The target is a flavin reductase family protein.

Target sequence: MPTAGGVERAHTPEHLRAVLGHYPSGVTVVTATNNGVPTGFACQSFHALSLDPPLAVLLVGKGSTSWPNIKAADFFAVNVLSETQGELCRAFAKSGADKFAGVQWTSSRLGAPILQNISAWFECQVAAEHDGGDHLIVVARILDLGESDDIAPLIFHRGLFRTISATA

Starting minibinder sequence: GPTGAEKRQLIRDIKRLRRYLGQLFRIKAFVKELIASSGNKETKALLKAGLKRTKIRKKDIRREIRENKRELAQ

All structures and binding effects described here are predicted by computer rather than measured in a laboratory.

Problem: What does L47S/T54F, in the binder's second helix, do to the starting design?

Solution: The pair is predicted to be very harmful. Binder Leu47 originally rests against target Leu143, and binder Thr54 grazes target Phe75, but the variant cannot be placed reliably on the target. Either edit could be responsible. The starting sequence remains the working design.

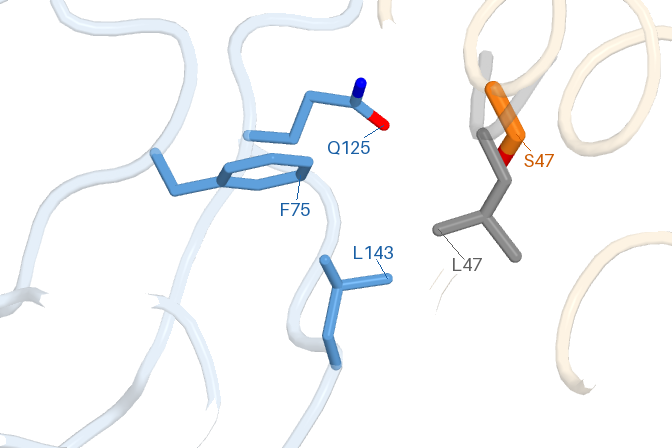
L47S near target Phe75, Gln125 and Leu143, with the old side chain gray, the new one orange and target residues blue. In every panel, a dashed line is a polar contact in that particular model; the text goes by what most predictions agree on, which may be fewer bonds.

Problem: How does R16Q, in the binder's first helix, fare?

Solution: It is predicted to be strongly harmful. Binder Arg16 hydrogen-bonds to the backbone of target Asn35 and lies against Gly36 and Val37 in the same loop. With glutamine, no dependable binding arrangement emerges, perhaps because the shorter side chain cannot reproduce those contacts.

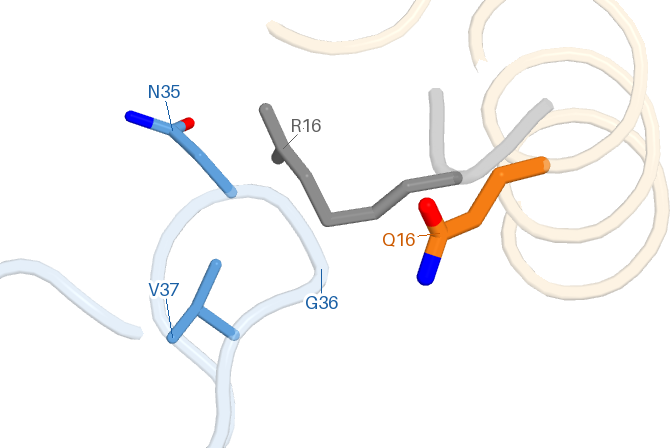
R16Q beside target Asn35, Gly36 and Val37.

Problem: What about a hydrophobic residue there, R16I?

Solution: This edit is predicted to be harmful, though less so than glutamine. Binder Ile16 keeps no consistent contact with the target, and its side chain cannot donate arginine's hydrogen bond. Arg16 stays.

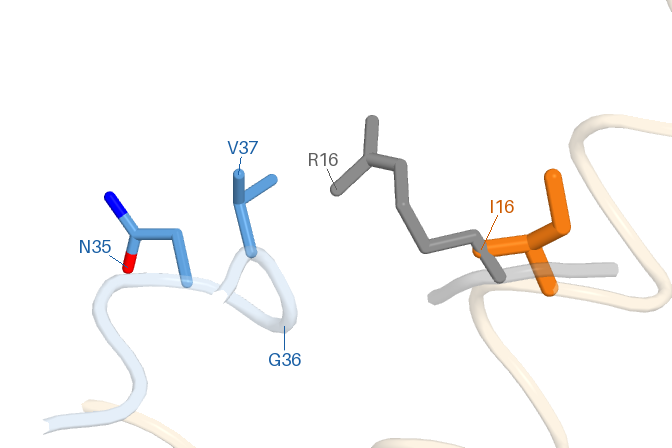
R16I beside target Asn35, Gly36 and Val37.

Problem: What follows from Y20W, one turn along the first helix?

Solution: Tryptophan is predicted to be helpful. It preserves tyrosine's contacts with target Thr33, Asn35 and Gly36 and adds Gly111, so the larger ring probably spans the two loops better. Binder Ile27 also gains contact with target Gly111, and binder Ile61 with target Asn35. Y20W enters the working design.

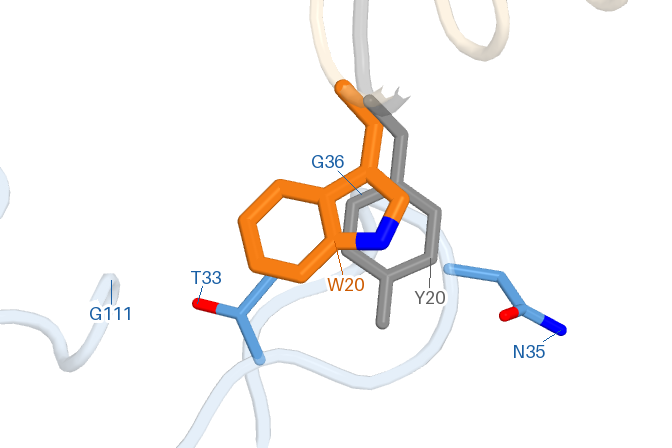
Y20W among target Thr33, Asn35, Gly36 and Gly111.

Problem: How does the working design respond to W20N?

Solution: The change is predicted to be severely harmful, and the model finds no convincing complex. A small, polar asparagine presumably cannot cover the surface that binder Trp20 occupies, so tryptophan is retained.

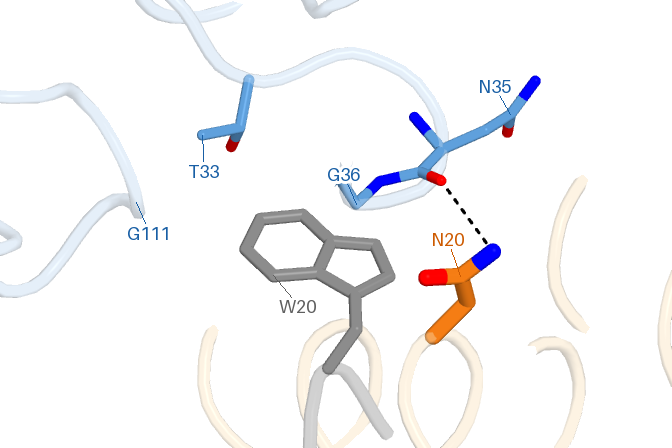
W20N among target Thr33, Asn35, Gly36 and Gly111.

Problem: What happens with Q23N/R53L, one edit in each helix?

Solution: Together they are predicted to be very harmful. Binder Gln23 hydrogen-bonds to target Ser107, and binder Arg53 forms a salt bridge with target Asp74. Shortening the first or removing the charge of the second could explain why the variant has no reliable placement.

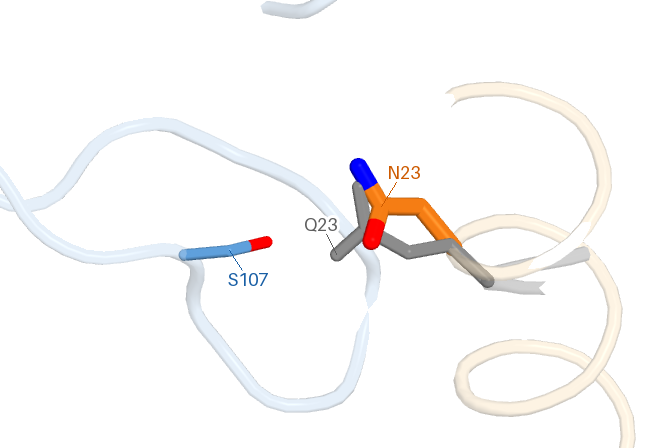
Q23N near target Ser107, with the variant overlaid on the earlier design's pose.

Problem: G50Y adds an aromatic side chain to the second helix. What is the effect?

Solution: It is predicted to be harmless, with no clear benefit. Glycine only brushes target Asp74, Phe75 and Gln125, whereas tyrosine sits against the first two. Nearby, binder Thr43 and Leu47 gain packing while Leu46 and Arg53 lose some, so the changes may cancel. The working design keeps Gly50.

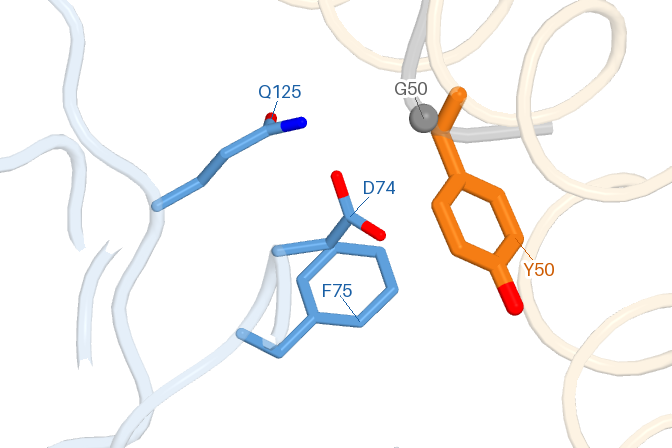
G50Y beside target Asp74, Phe75 and Gln125.

Problem: How does L46E/L47M, at neighboring positions in the second helix, compare?

Solution: This variant is predicted to be highly harmful, and its position on the target becomes uncertain. Binder Leu46 normally touches target Ala127 and Arg141, while binder Leu47 meets target Leu143. Burying a charge against these strands may be costly, although methionine could also contribute.

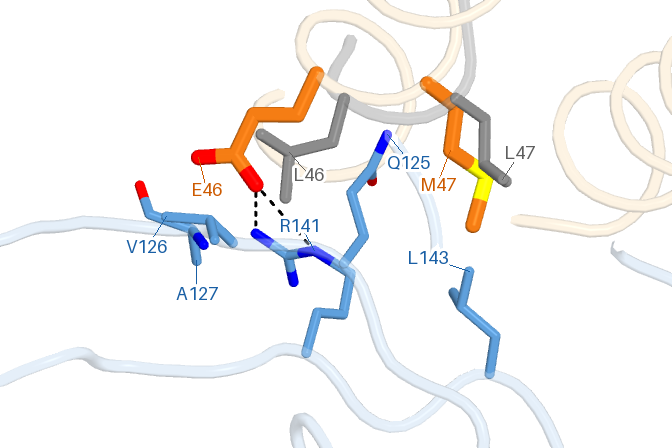
L46E/L47M facing target Gln125, Val126, Ala127, Arg141 and Leu143.

Problem: What does L46F do on its own?

Solution: Phenylalanine is predicted to be harmful. It retains leucine's backbone hydrogen bond to target Gln125 and its contacts with target Ala127 and Arg141. Binder Asn40 loses its hydrogen bond to that arginine, while binder Thr43 gains packing against it. These small shifts do not clearly explain the result.

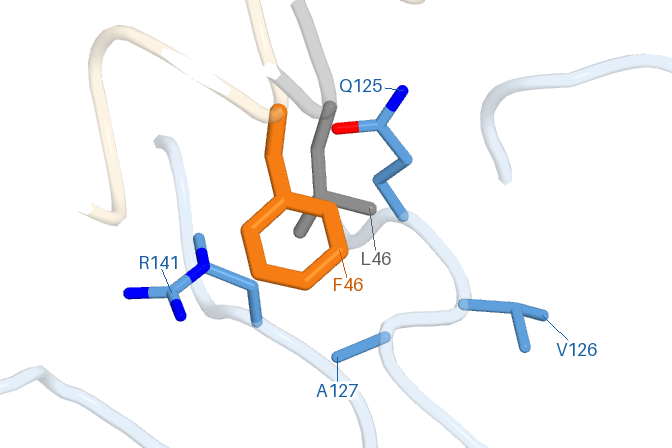
L46F facing target Gln125, Val126, Ala127 and Arg141.

Problem: Where does V31G/R53K, which alters both helices, leave the design?

Solution: The combination is predicted to be harmful. Binder Lys53 preserves the salt bridge to target Asp74, but binder Gly31 gives up valine's contact with target Phe75 and only skims Leu110. Binder Ile61 also leaves target Asn35. Lost packing and a more flexible helix are plausible causes, though neither edit is tested alone.

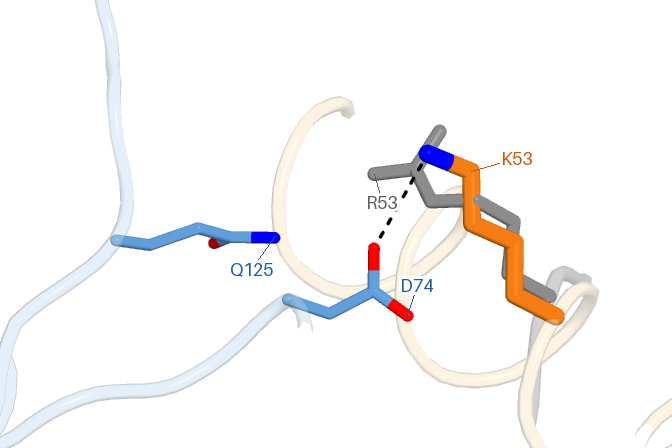
R53K near target Asp74 and Gln125.

Problem: How does an aromatic ring serve in the first helix with R16F?

Solution: It is predicted to be very harmful, leaving no well-defined complex. Glutamine, isoleucine and phenylalanine all fall short here, which suggests that the target's Asn35 loop suits arginine's combination of reach and hydrogen bonding.

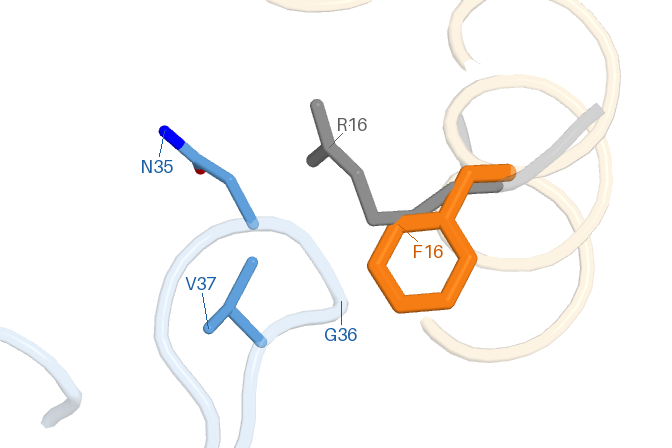
R16F near target Asn35, Gly36 and Val37, overlaid on the earlier design's pose.

Problem: What is the effect of L47S as a single edit?

Solution: Serine alone is predicted to be strongly harmful. The variant cannot be docked with confidence, probably because a small polar group is a poor substitute for the hydrophobic contact between binder Leu47 and target Leu143.

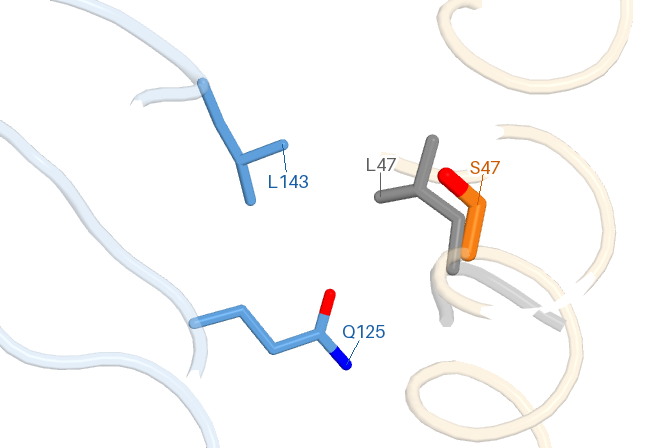
L47S near target Gln125 and Leu143, overlaid on the earlier design's pose.

Problem: What comes of G50H/R53Y in the second helix?

Solution: These edits are predicted to be harmful. Binder His50 hydrogen-bonds to target Asp74 and touches Phe75, but binder Tyr53 makes no lasting contact in place of arginine's salt bridge. Binder Thr43 and Leu47 gain packing, while Trp20, Ile27 and Ile61 lose some. The new contacts apparently do not cover the losses.

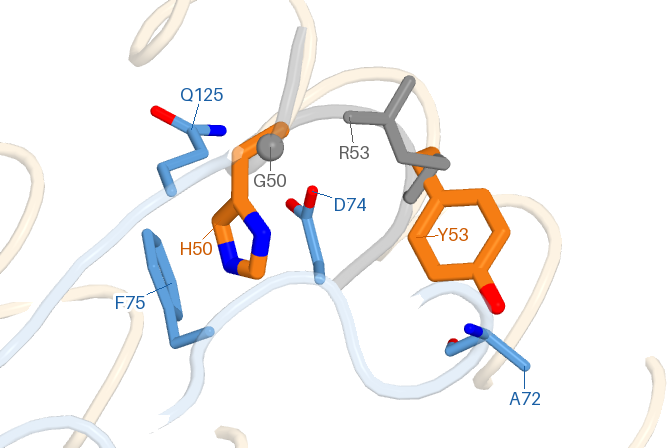
G50H/R53Y beside target Ala72, Asp74, Phe75 and Gln125.

Problem: How does T54D, in the same helix, turn out?

Solution: Aspartate is predicted to be severely harmful, and no trustworthy placement results. Binder Thr54 hardly touches target Phe75, so lost packing explains little. A negative charge near target Asp74 may be repelled.

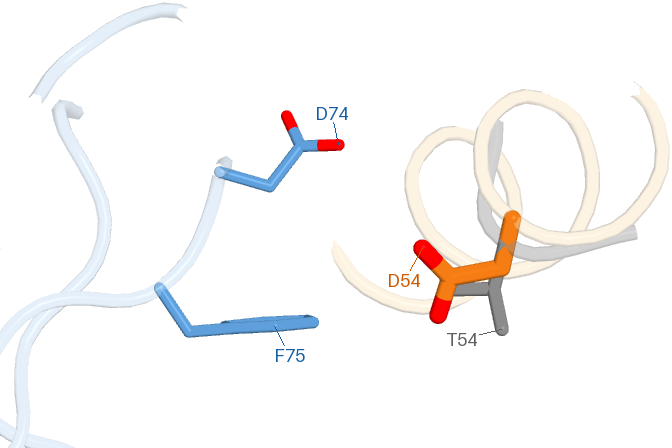
T54D near target Asp74 and Phe75, overlaid on the earlier design's pose.

Problem: What does W20Q/F30Y do in the first helix?

Solution: The variant is predicted to be harmful. Binder Tyr30 keeps phenylalanine's contacts with target Arg109 and Leu110. Binder Gln20 hydrogen-bonds to the backbone of target Asn35 and touches Gly36, but misses Thr33 and Gly111, and binder Arg16 loses its hold on the Asn35 loop. Given W20N, removal of the large ring is a plausible cause, though F30Y may contribute.

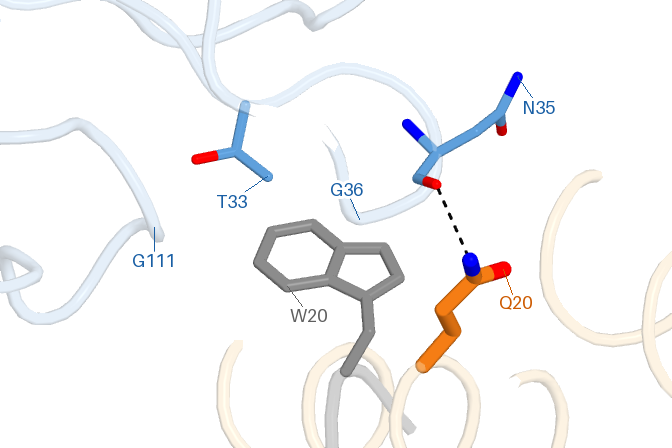
W20Q among target Thr33, Asn35, Gly36 and Gly111.

Problem: How does I27V/E64M, one edit in each helix, fare?

Solution: The pair is predicted to be helpful. Binder Val27 still meets target Phe75 and Leu110, although it loses isoleucine's contact with Gly111. Binder Met64 lies against target Asn35, where glutamate had no stable partner. The gain cannot be assigned to either edit, and both join the working design.

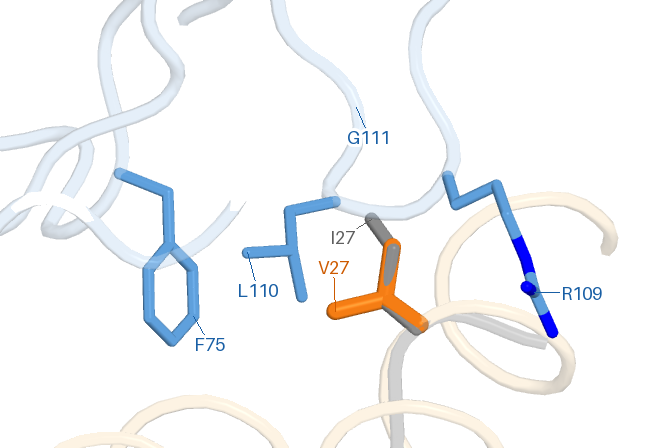
I27V beside target Phe75, Arg109, Leu110 and Gly111.

Problem: What happens when the first helix takes V27K/E33Y?

Solution: This is predicted to be very harmful, with no reliable complex. Lysine brings a charge to the hydrophobic target residues Phe75 and Leu110, while tyrosine removes the salt bridge from binder Glu33 to target Arg109. Either or both could matter.

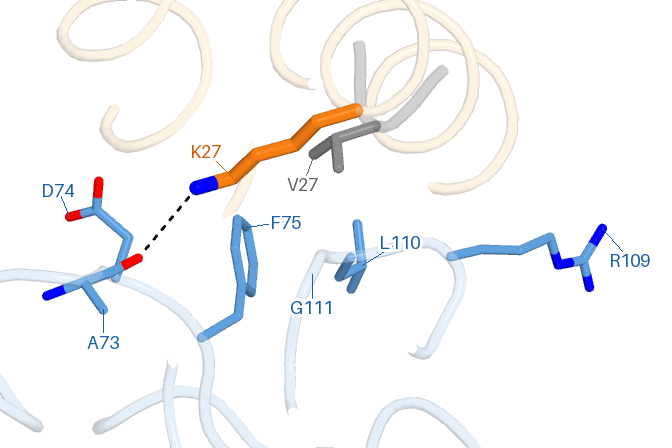
V27K near target Ala73, Asp74, Phe75, Arg109, Leu110 and Gly111.

Problem: And what does V27R do by itself?

Solution: Arginine is predicted to be very helpful. It maintains contact with target Phe75 and Leu110 and adds a hydrogen bond to the Leu110 backbone. Its long stem probably supplies the packing while its tip finds a polar partner, so positive charge alone cannot explain the lysine variant. Binder Phe30 gains contact with target Asp144, while binder Leu34 leaves target Leu110 and binder Asn40 loses its bond to target Arg141. V27R is kept.

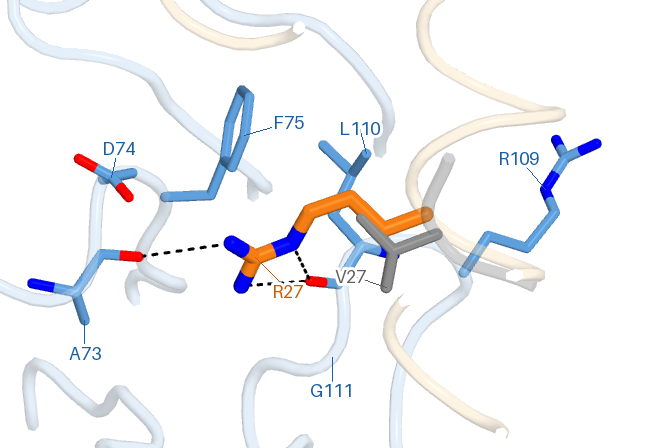
V27R near target Ala73, Asp74, Phe75, Arg109, Leu110 and Gly111.

The best design overall carries Y20W/I27R/E64M relative to the start and is predicted to be far better, with a confidently modelled interface.

Final sequence: GPTGAEKRQLIRDIKRLRRWLGQLFRRKAFVKELIASSGNKETKALLKAGLKRTKIRKKDIRRMIRENKRELAQ

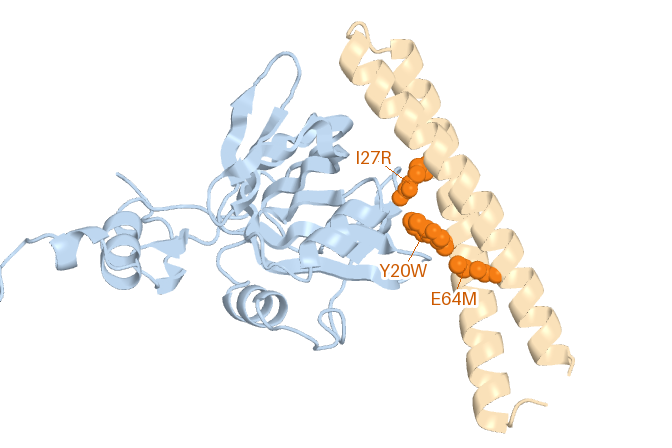
The whole final complex, with the target pale blue, the binder pale orange and the side chains changed by Y20W/I27R/E64M as orange spheres.

On the binder's first helix, the predictions favor Arg16 to hydrogen-bond with the backbone of target Asn35, and a large aromatic, Trp20, to span that loop and target Gly111. Binder position 27 does best with arginine, which combines packing against target Phe75 and Leu110 with a backbone hydrogen bond. Binder Gln23, Phe30 and Val31 complete this face, though none is varied alone.

On the second helix, the predictions favor leucines at 46 and 47 against the target's strands. The best design also keeps binder Thr43 bonded to target Arg141, binder Arg53 and Arg57 paired with target Asp74, and binder Ile61 against target Asn35. Binder Met64 is not among the final contacts, so its contribution is uncertain.

The predictions disfavor replacing binder Arg16, putting small polar residues at 20 or 47, enlarging Leu46 to phenylalanine, and placing aspartate at 54. Extra contact is not enough on its own, as tyrosine at binder position 50 shows.